# Tuning an antibody Fv against PhnA, change by change

The target is the bacterial protein PhnA.

Target sequence: MVVKDSNGNQLNDGDSVSVIKDLSPKGAPTIKRGTKVKIRLTDNEEEVEGKVNGSMMVLRVEFLKKL

Starting Fv, numbered sequentially along each chain: VH: QVQLVQSGAEVKKPGASVKVSCETSGYKFTSAVISWVRQAPGHGLEWMGWINPALGKTNYAQKLQGRVTMTTDTSTSTAYMELRSLRSDDTAVYYCARAASETGTMHYWGQGTLVTVSS VL: DIQMTQSPSSVSASVGDRVTITCRASQGVSDHLAWFQHKPGKAPKLLIYAADLLESGVPSRFSGSGSGTDFTLTISSLQPEDFATYYCQQLKDNPLTFGQGTRLEIK

Predicted complex (target, then binder):
């Protein structure tokens, strides 16, 4: 299973990504474009986990760019 | 793989309550939002509310405020929706959905639970 | 509350036709707009999200466009399995309202 960012670049555990647009999670503050997140892979190739504003969140890879 | 499995169909009388369960698997339960949607026969989809398990926060549709309670049990990765003071127009199929944390988009759905409210 | 109004309420079409369905929000919702297909006895199926992103596993004949208040779902060449009811949903602000639905029927 290969997990890829919005540009098709492979993502791995411990990579840093940036968010490519403002996101509006439910019950949590807006995630601004450019926010950096250190990620862990999941069992789903379309998603990664990362800590954002102190909370672990599942983030879809199409909104992420590998740094 | 993400899965949501809902409890079975229910038949209730007006004035009763119903509690629908939504057991999740394939992801970390507290890292996403659970939304509830219903569809009455002959009607469109109606958003009921969401619950954020990590924060314990909820938001309910105004027309249901005071009659609906959404809860979770993190030890069993299960979300619940309770609707009280049932009326015949609460007859519907009730769905839970796992929403993307960052947008609220409902990518994964439970199979639906038919609740029939009749005299 | 943000109201979502779909047009048309129903459409009759033949296999192979191009169909467009529109969705108008009463306030701007940026690109926070999803489209769903719903068939009796099945859970709703996500087709398009963030206004124009195709959900994994959804055929490329489905496409979405728009931002702000005006959005369009297009089916470029209808297939027999596309006869269903279609809903838009805004995800900008609570309550996360659906449109009233558009019923797509075989002609």
């Amino acid at each position: 299973m290969v997990v890829k960012d919005s540009n098709g670049n492979q993502l791995n555990d411990g990579d840093s990504v940036s968010v490519i647009k403002d996101l509006s999670p439910k019950g949590a503050p807006t995630i601004k474009r450019g926010t950096k997140v250190k990620i862990r892979l999941t069992d789903n190739e379309e998603e990664v986990e990362g800590k954002v504003n102190g909370s672990m969140m599942v983030l879809r890879v199409e909104f992420l760019k590998k740094l | 793989q993400v899965q949501l499995v809902q409890s079975g169909a229910e038949v209730k009388k007006p004035g009763a309550s119903v509690k629908v369960s939504c057991e999740t698997s394939g992801y970390k339960f507290t890292s996403a939002v659970i939304s509830w949607v219903r569809q009455a026969p002959g009607h469109g989809l109606e958003w009921m509310g969401w619950i954020n398990p990590a924060l314990g926060k909820t938001n309910y549709a105004q027309k249901l405020q005071g009659r609906v309670t959404m809860t979770t049990d993190t030890s069993t990765s299960t979300a619940y929706m309770e609707l009280r003071s049932l009326r015949s127009d609460d007859t519907a199929v009730y769905y839970c959905a796992r929403a993307a944390s960052e947008t609220g988009t409902m990518h994964y759905w439970g199979q639906g639970t038919l609740v029939t409210v009749s005299s | 509350d943000i109201q979502m109004t779909q047009s048309p309420s129903s459409v009759s079409a033949s296999v192979g036709d191009r169909v467009t369905i529109t969705c108008r929000a009463s306030q701007g919702v940026s690109d926070h707009l999803a489209w769903f297909q719903h068939k009796p006895g099945k859970a709703p199926k996500l087709l398009i999200y963030a206004a124009d992103l195709l959900e994994s596993g959804v055929p490329s004949r489905f496409s979405g466009s728009g931002s702000g208040t005006d959005f369009t779902l297009t089916i470029s060449s209808l297939q027999p399995e596309d006869f269903a009811t279609y809903y838009c949903q805004q995800l900008k602000d609570n309550p996360l309202t659906f449109g009233q639905g558009t019923r797509l029927e075989i002609k």

All structures and shifts in binding described here are computed predictions, not laboratory measurements.

## VH N52Y

VH N52, in CDR-H2, forms a hydrogen bond with the backbone of target K26. With tyrosine in its place, the variant is predicted to bind worse. The ring only grazes target K26 and M57, and the hydrogen bond is gone. A short polar side chain probably reaches this backbone more easily, and N52 stays.

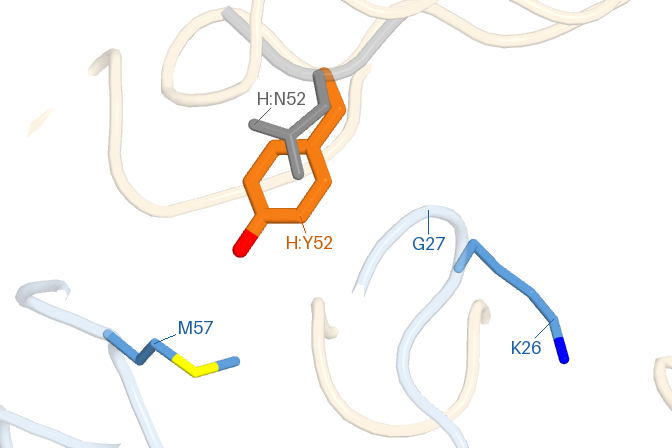
VH N52Y beside target K26, G27 and M57, with the old side chain in gray, the new one in orange and target residues in blue. In every panel, a dashed line is a polar contact in that particular model; some don't hold up in repeat predictions, and the text doesn't count them.

## VH S31R

In CDR-H1, VH S31 rests against target V58, and their backbones share a hydrogen bond. Arginine here is predicted to bind better, making this the best design so far.

VH R31 loses the backbone bond but keeps touching target V58, reaches T42, and forms salt bridges with D43 and E49. The gain likely comes from a long, positive side chain finding acidic groups beyond serine's reach.

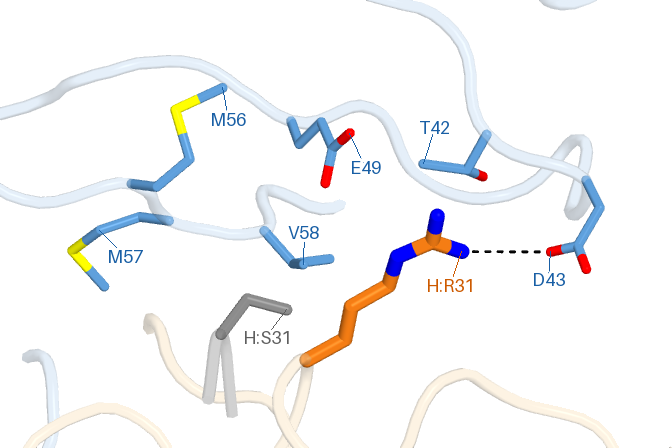
VH S31R with target T42, D43, E49 and V58.

## VH H107Y

VH H107 in CDR-H3 lies against target R60. Swapping it for tyrosine gives a variant predicted to bind far worse, so histidine remains.

Tyrosine still touches target R60 and even hydrogen-bonds to it, while VL L53 loses contact with target F63. Accommodating the new side chain may disturb its neighbours, but the contacts do not explain so large a drop.

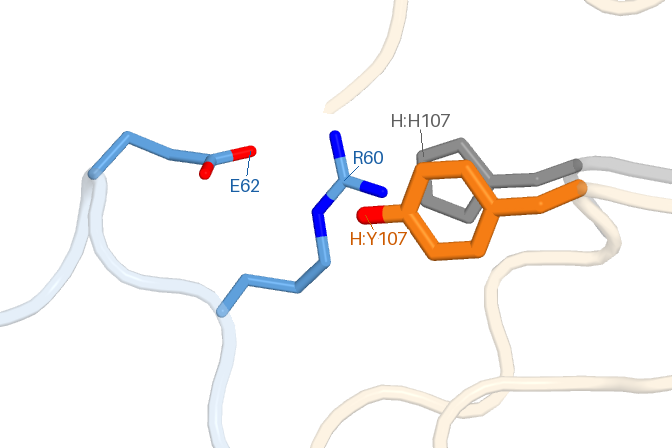
VH H107Y near target R60 and E62.

## VH R31F

Phenylalanine replaces VH R31, which touches target T42 and V58 and pairs with D43 and E49. Predicted binding is about the same, and arginine is retained.

The ring lies against target E49, M56, M57 and V58, and the backbone bond to V58 returns. VH K28 picks up a salt bridge to target E49 but also nears the like-charged R40, and VH S101 loses its bond to target V58. Nonpolar contact seems to make up roughly for arginine's salt bridges.

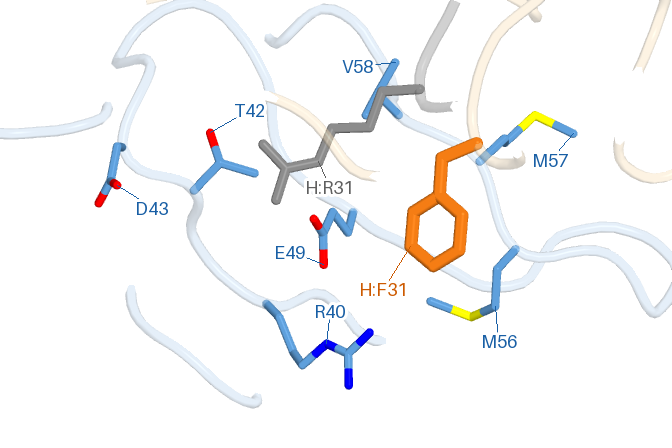
VH R31F among target D43, E49, M56, M57 and V58.

## VH E102D

VH E102, in CDR-H3, touches target L23, L59, R60 and F63 and hydrogen-bonds to the backbones of S24 and R60. The variant with the shorter aspartate is predicted to bind better, and D102 joins R31 in the best design so far.

Aspartate keeps the hydrogen bonds and the contacts with target L59 and R60, while drawing away from F63 and, in this model, L23. It may satisfy the same backbone while pushing less charge against nonpolar side chains.

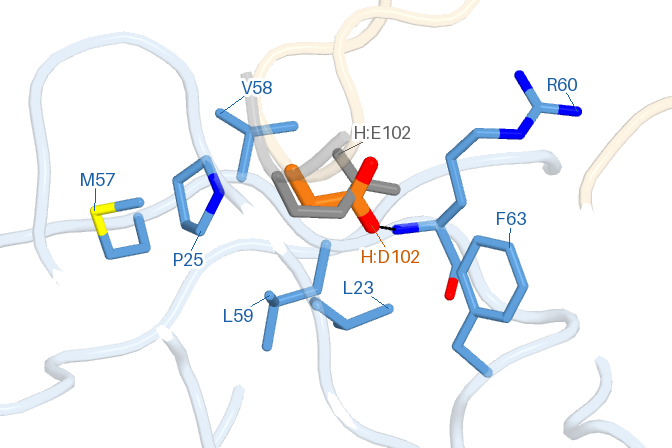
VH E102D with target L23, L59, R60 and F63.

## VH L55D

This change puts aspartate at VH L55, a CDR-H2 residue that covers target G27. The result is predicted to bind far worse, so leucine stays.

Aspartate finds no lasting partner. VH N52 also loses its bond to target K26, and VH R31 lets go of target T42 and D43. Glycine offers no charge to pair with, so a nonpolar cover probably suits it better than a carboxylate that prefers water.

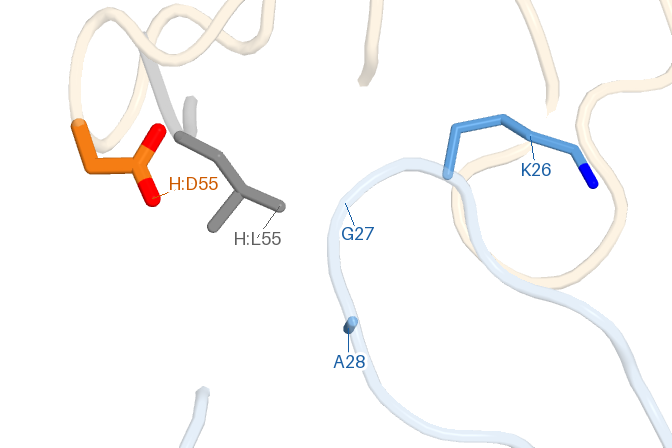
VH L55D beside target K26, G27 and A28.

## VH S101Q and VH H107F

Two CDR-H3 residues change together: VH S101, which hydrogen-bonds to the backbones of target K26 and V58, and VH H107, which leans on target R60. The variant is predicted to bind better, and both changes carry forward.

Glutamine preserves those bonds and adds contact with target M57 and V58. Phenylalanine stays against target R60, and VH V33 comes into contact with target K26. Glutamine's reach may help, and a ring without tyrosine's hydroxyl may fit position 107 more comfortably. Neither change is tested alone, so the credit cannot be assigned.

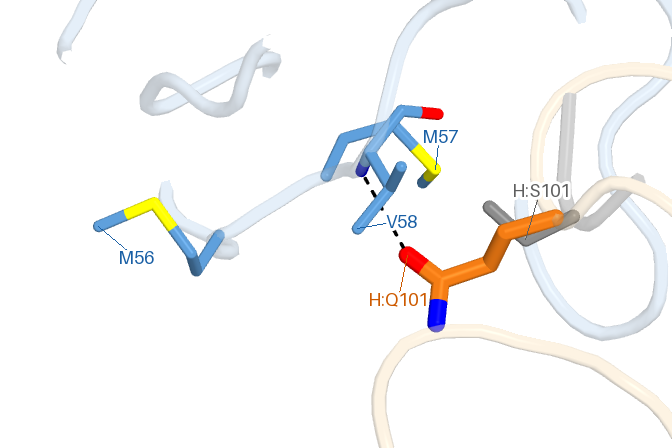
VH S101Q with target M56, M57 and V58.

## VH D102E and VL D31Q

VH D102, now touching target L23, L59 and R60, returns to glutamate. Meanwhile VL D31 in CDR-L1, the salt-bridge partner of target K21, becomes glutamine. This combination is predicted to bind worse, and both aspartates stay.

Glutamate reaches target F63 again, and VH Q101 slips off target M57. VL Q31 only brushes target K21, which pairs with VL D52 instead. The result agrees with the earlier preference for aspartate at VH 102, though the VL change may contribute.

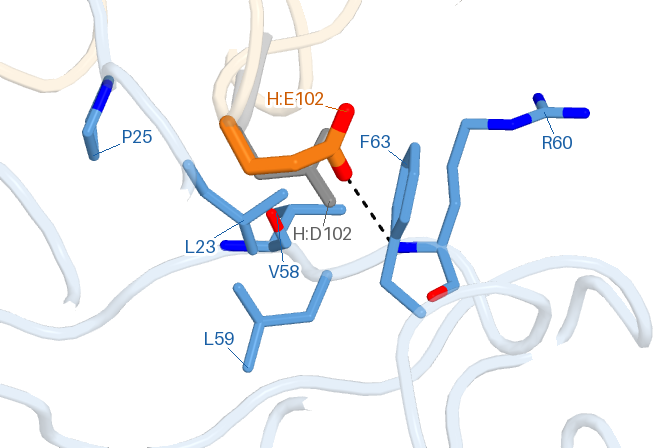
VH D102E among target L23, L59, R60 and F63.

## VL Y49N

The framework residue VL Y49 hydrogen-bonds to target E62 and lies against both E62 and F63. Asparagine leaves predicted binding essentially unchanged and is not adopted.

It keeps the hydrogen bond but loses the ring's packing, while VL L53 gains contact with target E62. A polar partner for that glutamate may be enough here.

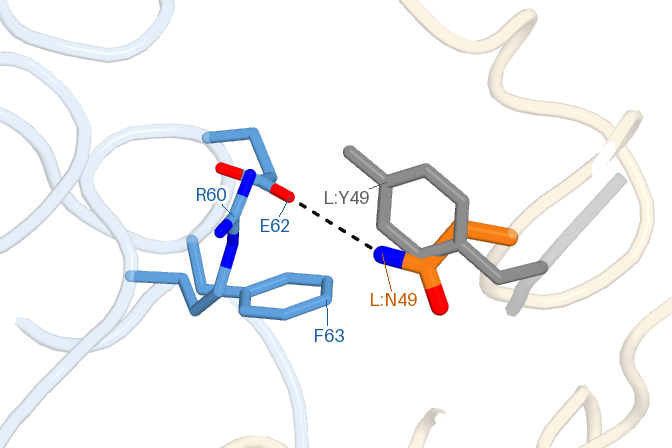
VL Y49N near target R60, E62 and F63.

## VH R31F and VL K92R

Phenylalanine again replaces VH R31, the partner of target D43 and E49. This time it comes with arginine at VL K92, a CDR-L3 residue that skims target S24 and K26. Together they are predicted to bind far worse, and neither is kept.

The Fv shifts on the target. VH F31 makes the same contacts as before and VL R92 hardly reaches target K26, but VH L55 leaves target G27 and VH Q101 loses its hold on target V58. The shift is a plausible cause. R31F was neutral alone, but CDR-H3 has changed since, so K92R cannot be singled out.

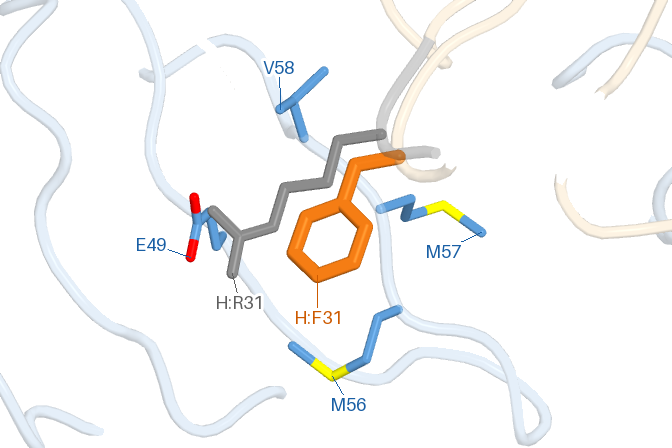
VH R31F with target E49, M56, M57 and V58, the old binder overlaid on the new pose.

## VH T103Q

VH T103 in CDR-H3 sits against target F63. With glutamine there, the Fv is predicted to bind far worse, so threonine remains.

The new residue's backbone hydrogen-bonds to target K26, but contact with F63 disappears. Farther away, VH R31 moves off target T42 and D43 toward M56 and M57, and VH L55 leaves target G27. Compact, branched threonine probably fits against the aromatic ring in a way that a long polar amide cannot.

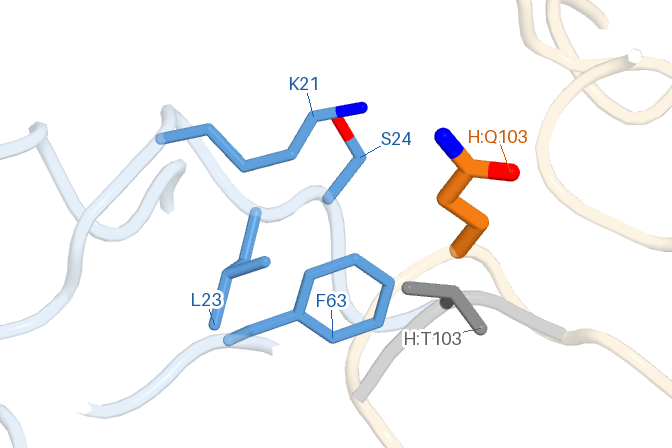
VH T103Q beside target K21, L23, S24 and F63.

## VL D31Q and VL L91Y

Glutamine replaces VL D31, which pairs with target K21, and tyrosine replaces VL L91 in CDR-L3, whose backbone hydrogen-bonds to target K26. The variant is predicted to bind far worse and is set aside.

No reliable arrangement of the complex emerges, so there are no new contacts to interpret. Tyrosine might crowd the space around target K26, and losing the salt bridge might add to the cost, but both ideas are conjecture.

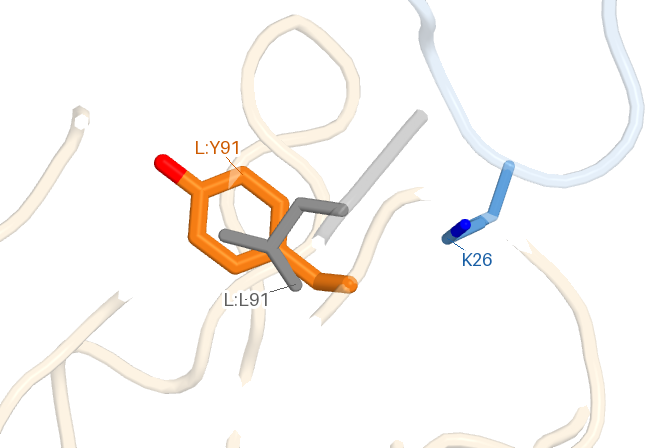
VL L91Y with target K26.

## VL Y49K

VL Y49, against target E62 and F63, now becomes lysine. The variant is predicted to bind about as well as the best design so far, which keeps its tyrosine.

Lysine forms a salt bridge with target E62 but also sits near the positive R60, and VL L53 loses contact with target F63. These gains and costs plausibly cancel.

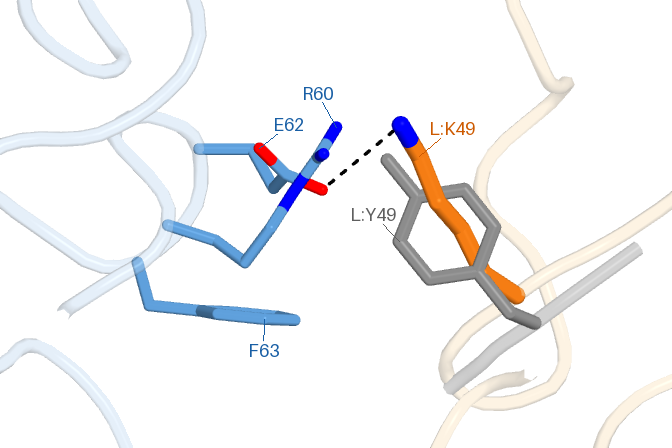
VL Y49K beside target R60, E62 and F63.

## VH F107P

Proline takes the place of VH F107, whose ring rests on target R60. This Fv is predicted to bind far worse, and phenylalanine stays.

Proline makes no stable contact with the target, and VH A100 and D102 also stop packing against target R60. Besides removing the flat surface beside that arginine, proline restricts the backbone and may reshape CDR-H3.

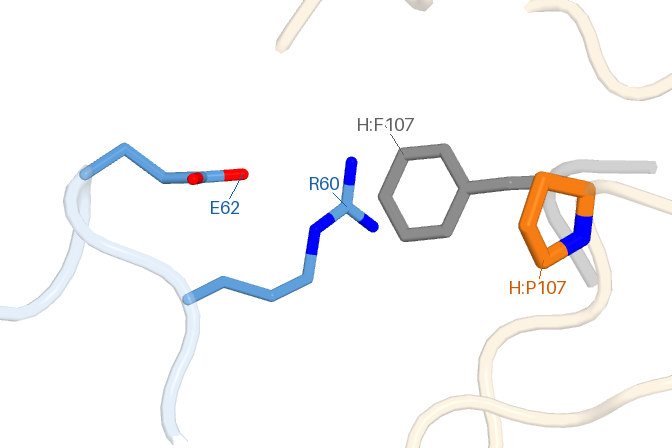
VH F107P near target R60 and E62.

## VH R98S

At the base of CDR-H3, VH R98 forms a salt bridge with target E47. Serine makes little difference to predicted binding, and arginine is retained.

VH S98 has no persistent contact with the target. The bridge apparently contributes little, perhaps because pairing the charges only just repays the cost of taking them out of water.

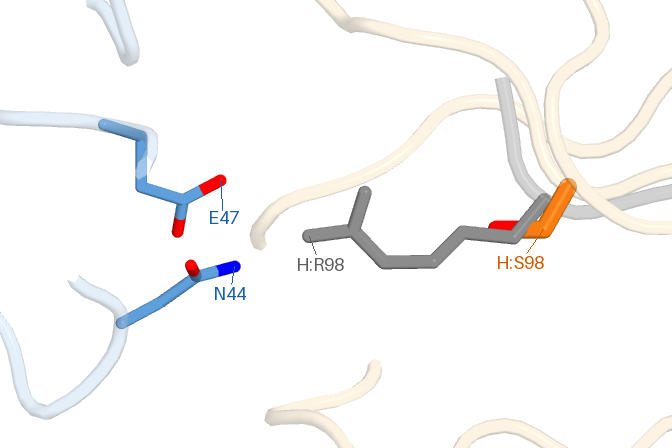
VH R98S with target N44 and E47.

## The final design: VH S31R, S101Q, E102D and H107F

The best design overall carries these four VH changes and an unaltered VL. It is predicted to bind far better than the starting Fv, and its interface is modelled with confidence.

Final sequence: VH: QVQLVQSGAEVKKPGASVKVSCETSGYKFTRAVISWVRQAPGHGLEWMGWINPALGKTNYAQKLQGRVTMTTDTSTSTAYMELRSLRSDDTAVYYCARAAQDTGTMFYWGQGTLVTVSS VL: DIQMTQSPSSVSASVGDRVTITCRASQGVSDHLAWFQHKPGKAPKLLIYAADLLESGVPSRFSGSGSGTDFTLTISSLQPEDFATYYCQQLKDNPLTFGQGTRLEIK

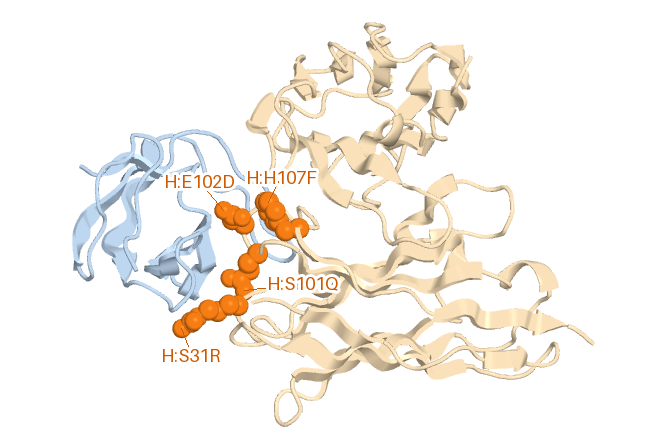
The whole final complex, with the target in pale blue, the binder in pale orange and side chains that differ from the start as orange spheres.

## What PhnA wants from a binder

The predictions favor a CDR-H3 that fits closely against target M57 through R60 and F63. That means a short acid at VH 102 for backbone hydrogen bonding, a compact threonine at VH 103, and glutamine at VH 101 together with phenylalanine at VH 107. At VH 31 they favor arginine reaching target D43 and E49, although phenylalanine matches it in one setting.

Around target K26 and G27, the models prefer a small hydrogen-bonding residue at VH 52 and a nonpolar one at VH 55. Keeping VL D31 opposite target K21 and leucine at VL 91 looks prudent, though neither is changed alone. There is more freedom at VL 49, where each residue tried engages target E62, and at VH 98, whose salt bridge appears dispensable.

The changes to avoid, by these predictions, are tyrosine at VH 52, an acid at VH 55, a long amide at VH 103, tyrosine or proline at VH 107, and VH R31F combined with VL K92R. Several of these also loosen contacts elsewhere, so a new side chain is best judged by how the whole modelled interface responds.